Q: What surface does this nanobody cover on its target, the mannose-specific EIIBCA component of a Bacillota phosphotransferase system (PTS)?

Target, possibly a single domain: MNISSIMSKNIIFLGLSASSREEAVRTMADGMVQYGYVSDKEKYLAAVRERENEGTTGIGFGVAIPHGKSDGVKSPCLAYARLAAPVDWNSFDGKPVTSVFLIGVPEKNAGNDHLKILIAISKRLMHEDFRQKLAQAATPEEILEVIKSIDE

Starting nanobody: QVQLQESGGGLVQPGGSLRLSCAASGFTFSNYNMGWFRQAPGKEREFVAASSQSGSSTNYADSVKGRFTISTDNAKNTVYLQMNSLNSGDTAVYYCAALVLSTDRGDPDAIRAYWGQGTQVTVSS

Modelled complex:
């Protein structure tokens, strides 16, 4: 699976306004519905919430990777948001979140596609230079360029 | 399987110093963040300090900033917490934690937090 092939400019949100984790994820999921990645928003959001309840997806240093595998997802997708203001995510390092990667995977997807996506993104997000490139990107096109480096 | 073992706790007088160590093993993949948490009697576990693997990024709770320093020795797979200017409010069980990337399990979540058993730090007058 190619990570850059599951993200489109239409589900990249720079300056997303949200006052809570739930609001941020819901707003991003609205985009996934609008652009055809998600067919049953509430079923998908329930899967994301269920995963978050098992342990935070706030991995530290301002980053969260909420995710869900659901019959409400039509095709694998990766949305990105830079939040307008930091949001509490109960993160590993106690820091609020400003960068969110929302990942959706169909229930019938072969093998461990969501795991492959999570691994690839998480591996790069552990590196400060990658996080800085994301923070400095001014356009969705620039975000996509940074994401393309995951596939290399 | 990830294993974390803390050491270096003990009894110390106010104003004193301690250095905690956490030996880590069982990491299948190289990407992780390390942290220290603490739990005082009757209180919830609270964040103390976190570091990226390289040590290039660190975060501290406000209550310990300037007094505590987290550091890593990747050759020894060990993370440290240097605690200076200790006061009674620092009395707690201190836990080492790792946020670890793993693909070796049937776990649907490749990113998982692992915890040590804890080491007691007591600051007494």
């Amino acid at each position: 699976m190619n990570i850059s092939s599951i993200m489109s400019k239409n589900i990249i949100f720079l300056g997303l306004s949200a006052s809570s984790r739930e609001e941020a994820v819901r707003t991003m999921a609205d985009g996934m519905v609008q652009y055809g990645y998600v067919s049953d928003k509430e079923k998908y959001l329930a899967a994301v919430r269920e995963r978050e309840n098992e342990g935070t997806t706030g991995i530290g240093f301002g980053v969260a990777i909420p995710h869900g595998k659901s019959d409400g997802v039509k095709s694998p997708c990766l949305a990105y948001a830079r939040l307008a203001a930091p949001v509490d995510w109960n993160s590993f390092d106690g820091k609020p979140v400003t960068s969110v990667f929302l990942i959706g995977v169909p229930e019938k997807n072969a093998g461990n596609d969501h795991l492959k996506i999570l691994i690839a993104i998480s591996k790069r997000l552990m590196h400060e230079d990658f996080r800085q490139k994301l923070a400095q990107a001014a356009t969705p096109e620039e975000i996509l360029e940074v994401i393309k480096s995951i596939d290399e | 399987q990830v294993q974390l073992q803390e050491s270096g706790g003990g009894l110390v007088q106010p104003g004193g110093s301690l250095r905690l160590s956490c030996a880590a093993s069982g990491f299948t993949f190289s990407n992780y963040n390390m942290g220290w948490f603490r739990q005082a009697p009757g209180k919830e576990r609270e964040f103390v300090a976190a570091s990226s693997q390289s040590g290039s990024s660190t975060n501290y709770a406000d209550s310990v900033k300037g007094r505590f320093t987290i550091s890593t020795d990747n050759a020894k797979n060990t993370v440290y917490l240097q605690m200076n200017s200790l006061n009674s409010g620092d009395t707690a069980v201190y836990y080492c934690a790792a946020l670890v990337l793993s693909t070796d399990r049937g776990d649907p979540d490749a990113i998982r937090a692992y915890w040590g058993q804890g080491t007691q730090v007591t600051v007494s007058s």

A: It covers loops bearing the target's Ile59, Phe61, Phe92 and Asp93, and helices bearing Arg51, Leu115 to Met126, and Arg131. Numbering runs sequentially along each chain, with no antibody scheme. Every structure and outcome here is a computed prediction, not a laboratory measurement.

Q: How does the nanobody fare with G35D+L99F, in CDR1 and CDR3?

A: Predicted affinity falls sharply. Gly35 originally grazes the target's Phe92, while Leu99 rests against that ring and Ile59. The mutant has no reliable pose. Charge or bulk may disrupt this hydrophobic patch, but the two effects cannot be separated.

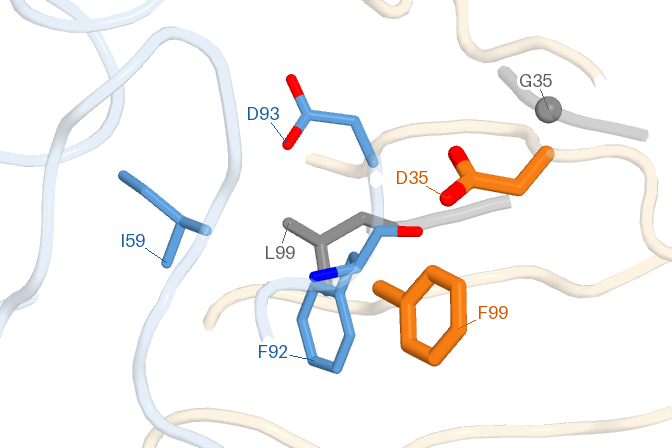
G35D+L99F near the target's Ile59, Phe92 and Asp93, with old side chains gray, new ones orange and target residues blue. Only one of the repeated predictions is pictured each time, with dashes for its possible hydrogen bonds; a bond that most other predictions lack is treated as absent in the text.

Q: What about N31D in CDR1?

A: It scores above the starting design and becomes the running best. Asn31 touches the target's Lys123 and Met126; aspartate keeps only the lysine contact, where a negative charge plausibly helps. The binder's Asp109 also gains a hydrogen bond to the target's His67, though it now sits near the like-charged Glu54.

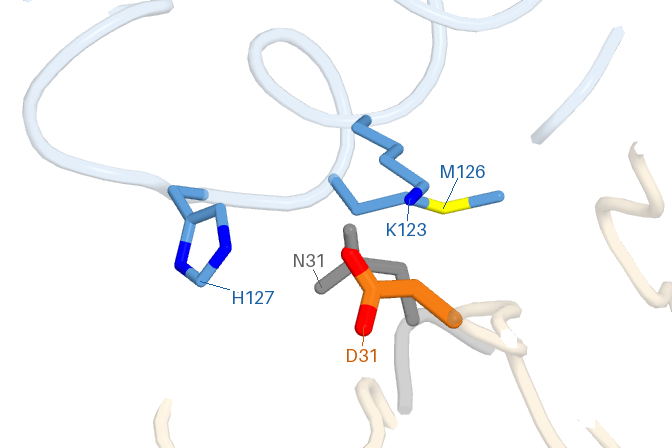
N31D beside the target's Lys123, Met126 and His127.

Q: And S57P in CDR2, on top of that?

A: It is predicted to destabilize the complex. Both residues lie against the target's Phe61, but proline lacks a hydroxyl and loses serine's hydrogen bond to the target's Arg131, a likely cause.

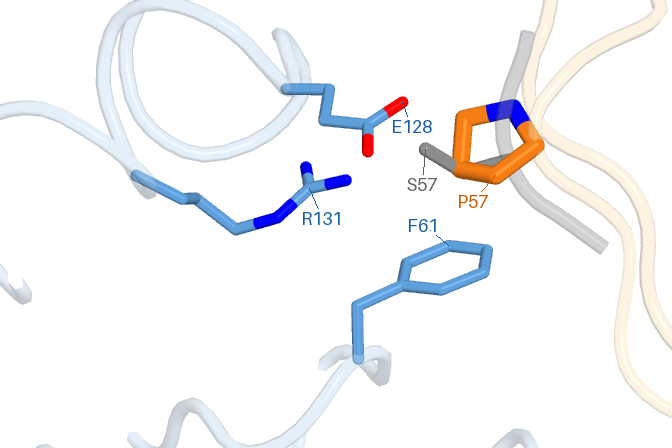
S57P with the target's Phe61, Glu128 and Arg131.

Q: What does S52G+N59Q do in the same loop?

A: It scores far below the running best. Ser52 and Asn59 both contact the target's Phe61, and Asn59 also meets Lys95 and hydrogen-bonds to Asp93. No dependable pose emerges for the mutant, and this pair alone cannot show which mutation is responsible.

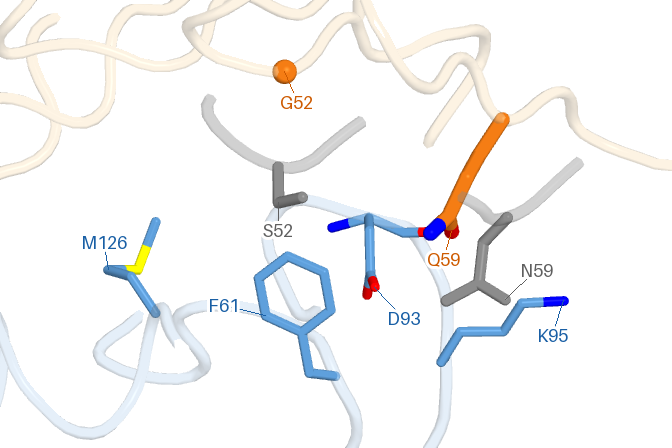
S52G+N59Q among the target's Phe61, Asp93, Lys95 and Met126.

Q: How about S52A?

A: Predicted affinity falls. Alanine still meets the target's Phe61. The binder's Gln53 gains a hydrogen bond to the target's His127, while its Ala110 leaves the target's Leu115. Serine's hydroxyl may help shape CDR2, though the contacts do not establish that.

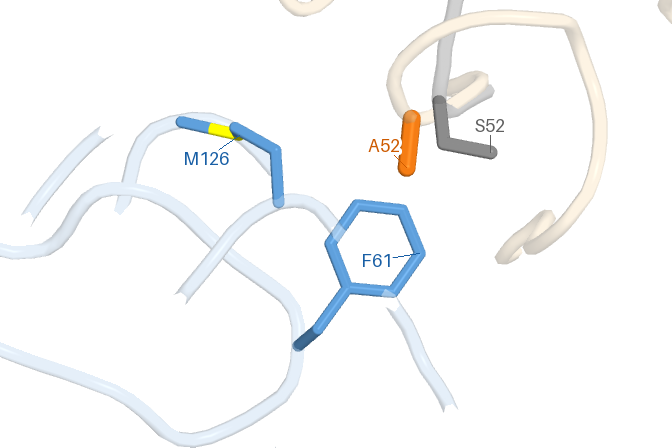
S52A near the target's Phe61 and Met126.

Q: What happens with L101N in CDR3?

A: This mutant scores below the running best. Leucine lies against the target's Ser122 and Met126, whereas asparagine touches Ile119 instead. A polar amide is probably a poorer partner for methionine than a hydrocarbon side chain is.

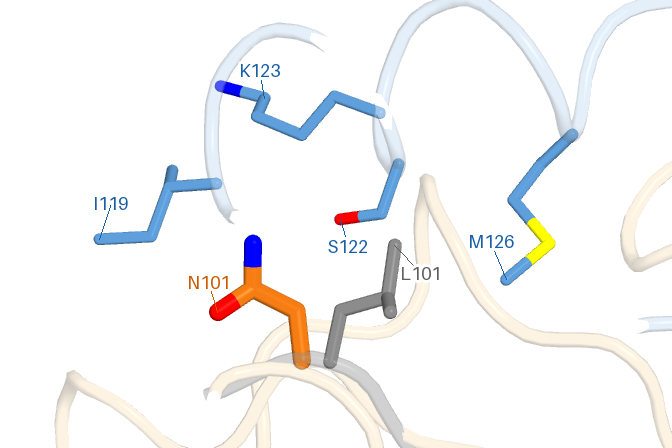
L101N alongside the target's Ile119, Ser122, Lys123 and Met126.

Q: And T58G in CDR2?

A: It is predicted to destabilize the complex severely. Thr58 only brushes the target's Phe61, and glycine makes no lasting contact. However, the binder's Ser57 loses both Phe61 and Arg131 on the target, and its Asp109 loses the bond to His67. Threonine may brace its neighbors, since branched side chains favor an extended backbone and glycine loosens it.

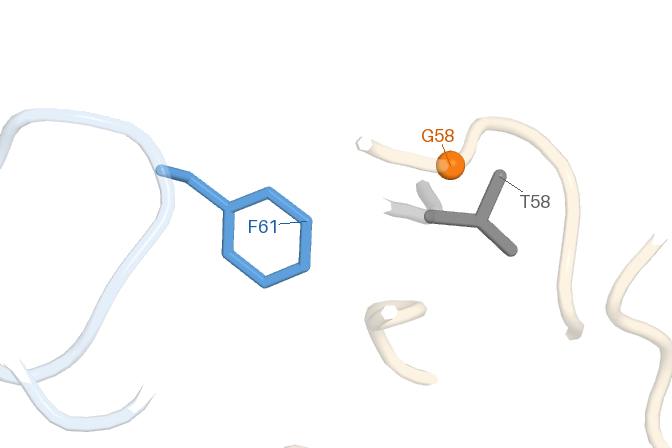
T58G near the target's Phe61.

Q: What comes of D31S+S51F, in CDR1 and CDR2?

A: Predicted affinity falls steeply. Asp31 contacts the target's Lys123, and Ser51 skims its Phe61, but the mutant cannot be placed with confidence. Lost charge, added bulk or both could be responsible.

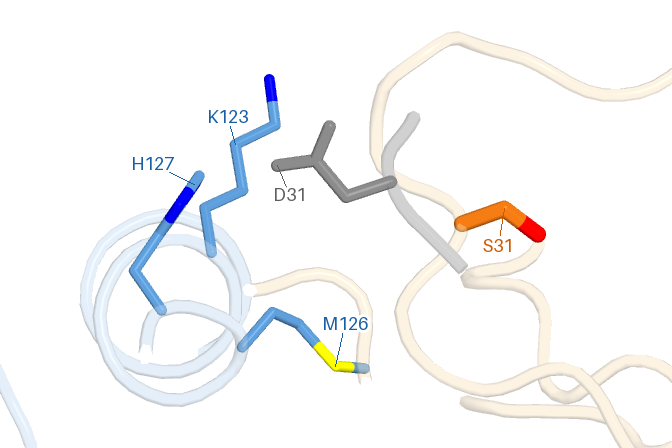
D31S, with the mutant laid onto the earlier design's pose, near the target's Lys123, Met126 and His127.

Q: How does F29K in CDR1 compare?

A: It scores about level with the running best, which stays. Neither side chain holds a contact with the target, which may explain the tolerance. The binder's Pro108 picks up the target's His114 without evident benefit.

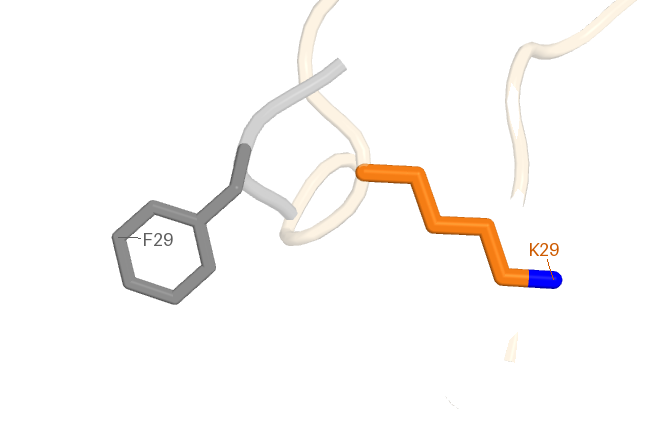
F29K, with the old binder laid onto the new pose and no target residue close enough to draw.

Q: What about A50K in CDR2?

A: It scores far below the running best. Ala50 sits against the target's Asp93, so a salt bridge might seem available, yet the mutant has no trustworthy pose. Lysine is probably too long for the space.

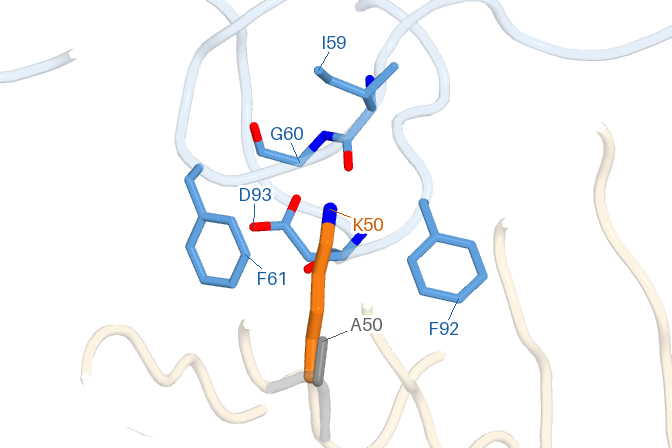
A50K, laid onto the earlier design's pose, among the target's Ile59, Gly60, Phe61, Phe92 and Asp93.

Q: And S102P in CDR3?

A: Predicted affinity falls. Serine just reaches the target's Ile119, and proline settles against Leu118, but the binder's Asp109 loses its salt bridge to the target's Arg51. Proline may reshape the loop, at a cost that outweighs the new contact.

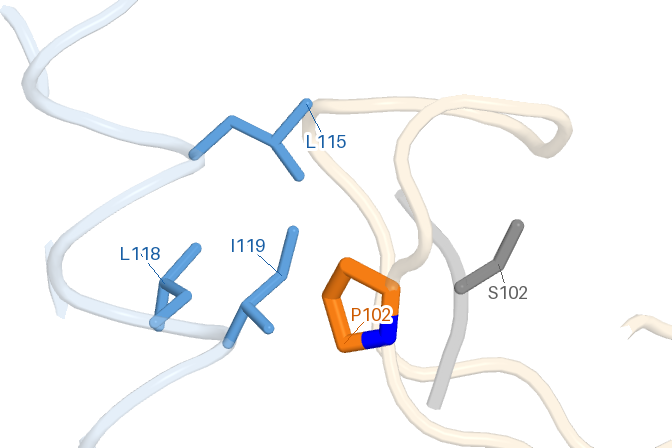
S102P near the target's Leu115, Leu118 and Ile119.

Q: What does F29H do?

A: Predicted affinity is essentially unchanged, and the running best stands. Histidine, like phenylalanine, has no persistent target contact. The binder's Ala110 slips off the target's Leu115 at no apparent cost.

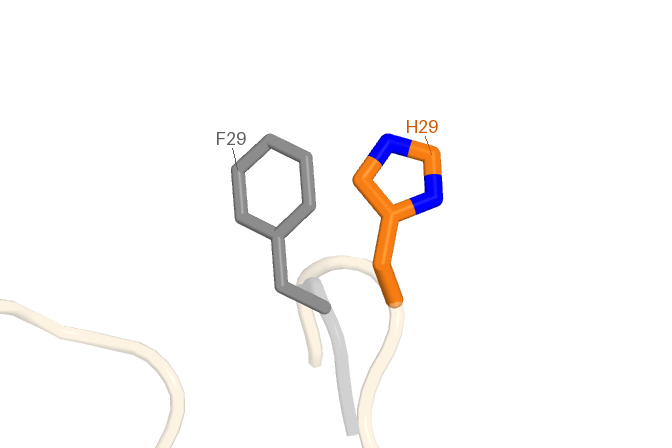
F29H, with no target residue close enough to draw.

Q: How about S52G by itself?

A: It is predicted to destabilize the complex strongly, so it hurts even without N59Q. Glycine scarcely reaches the target's Phe61, and a new bond from the binder's Gln53 to the target's His127 does not compensate. Alanine keeps the ring contact and loses less, suggesting that both packing and the hydroxyl matter.

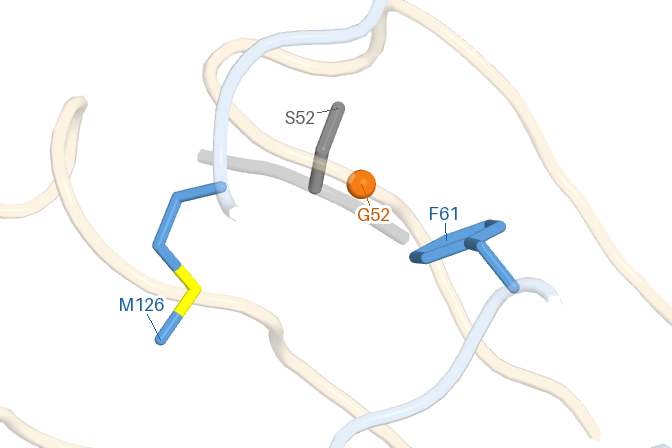
S52G near the target's Phe61 and Met126.

Q: And L101I?

A: Predicted affinity rises, making this the running best. Isoleucine keeps leucine's contacts with the target's Ser122 and Met126, while the binder's Ala110 loses the target's Leu115. These contacts do not explain the gain. Isoleucine stays hydrophobic, unlike asparagine, and its branching may fit better.

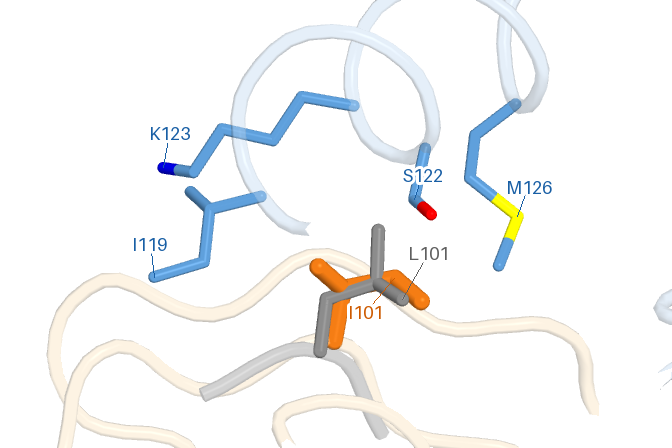
L101I alongside the target's Ile119, Ser122, Lys123 and Met126.

Q: What does adding D107V+A110P in CDR3 do?

A: The pair is predicted to stabilize the complex and is carried forward. Asp107 grazes the target's Leu115, while valine has no regular contact. Pro110 keeps alanine's contacts with the target's Leu118 and Ile119 and adds Leu115. The binder's Asp109 also no longer crowds the target's Glu54. Better packing or less repulsion could help, but neither mutation is tested alone.

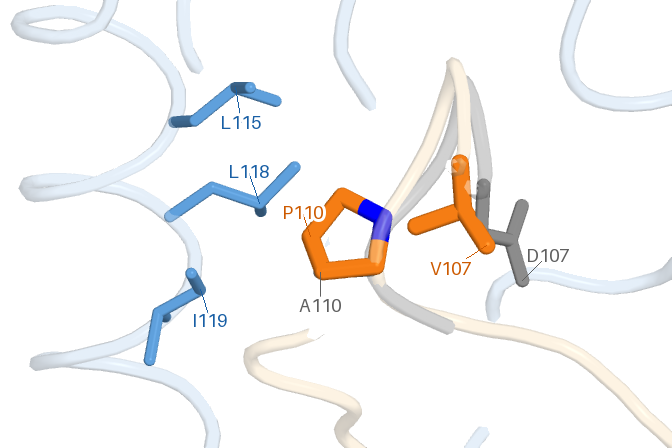
D107V+A110P by the target's Leu115, Leu118 and Ile119.

Q: What about D109Y in that loop?

A: Predicted affinity falls heavily. Aspartate forms a salt bridge with the target's Arg51 and a hydrogen bond with His67. Tyrosine leans on Arg51 and Glu54 but makes neither bond, suggesting that packing cannot replace the carboxylate. The binder's Asp31 also loses a salt bridge to the target's Lys123.

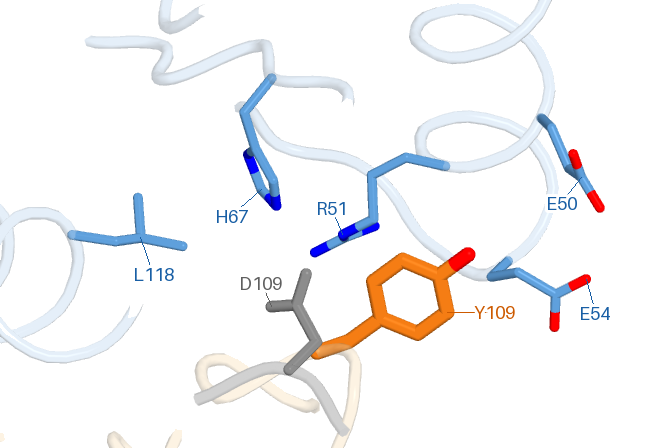
D109Y among the target's Glu50, Arg51, Glu54, His67 and Leu118.

Q: And I111Q, also in CDR3?

A: It scores far below the running best. Ile111 nestles against the target's Ile65, and its backbone hydrogen-bonds to Arg51. Glutamine bonds to the backbone of the target's Thr56 instead. The binder's Asp109 loses its His67 bond and its packing against Arg51, and Pro110 leaves the target's Leu115. Isoleucine seems to anchor this stretch of loop.

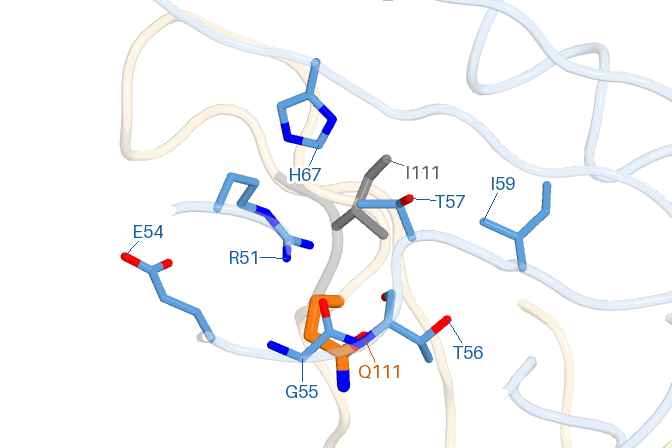
I111Q with the target's Arg51, Glu54, Gly55, Thr56, Thr57, Ile59 and His67.

Q: How does F29Y fare?

A: It scores roughly even with the running best and is not kept. Either ring only skims the target's Lys123, so the added hydroxyl apparently has little to do.

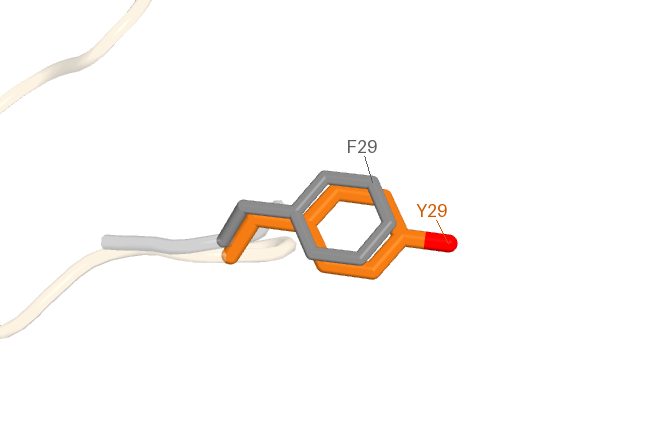
F29Y, with no target residue close enough to draw.

Q: Which design is best overall?

A: The one carrying N31D+L101I+D107V+A110P. Its predicted affinity is far above the starting design's, with a confidently modelled interface in which its Asp31 forms a salt bridge with the target's Lys123 and a hydrogen bond with His127.

Final nanobody: QVQLQESGGGLVQPGGSLRLSCAASGFTFSDYNMGWFRQAPGKEREFVAASSQSGSSTNYADSVKGRFTISTDNAKNTVYLQMNSLNSGDTAVYYCAALVISTDRGVPDPIRAYWGQGTQVTVSS

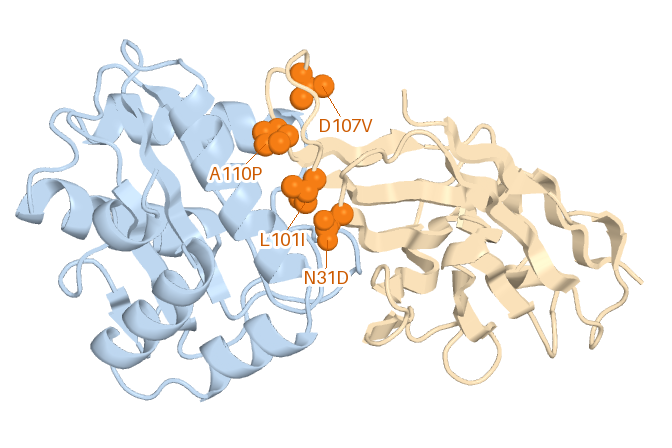
The final complex, target pale blue and binder pale orange, with side chains that differ from the start as orange spheres.

Q: So what does this target want from a binder?

A: The predictions favor acidic side chains at binder positions 31 and 109, facing the target's Lys123 and Arg51. They favor hydrophobic ones between: isoleucine at 101 against the target's Met126, isoleucine at 111 against Ile65, and proline at 110, tested only with Val107, against Leu115, Leu118 and Ile119.

In CDR2 they favor small residues: Ala50 by the target's Asp93, Ser52 and Ser57 around its Phe61, and Thr58 as a likely brace. The binder's Asn33, Phe37 and Leu99 cover the target's Phe92, and its Asn59 bonds to Asp93, though none is tested singly.

Binder position 29 tolerates every substitution tried. The predictions argue against glycine at 52 or 58, alanine at 52, proline at 57 or 102, lysine at 50, polar amides at 101 or 111, and giving up the carboxylate at 109.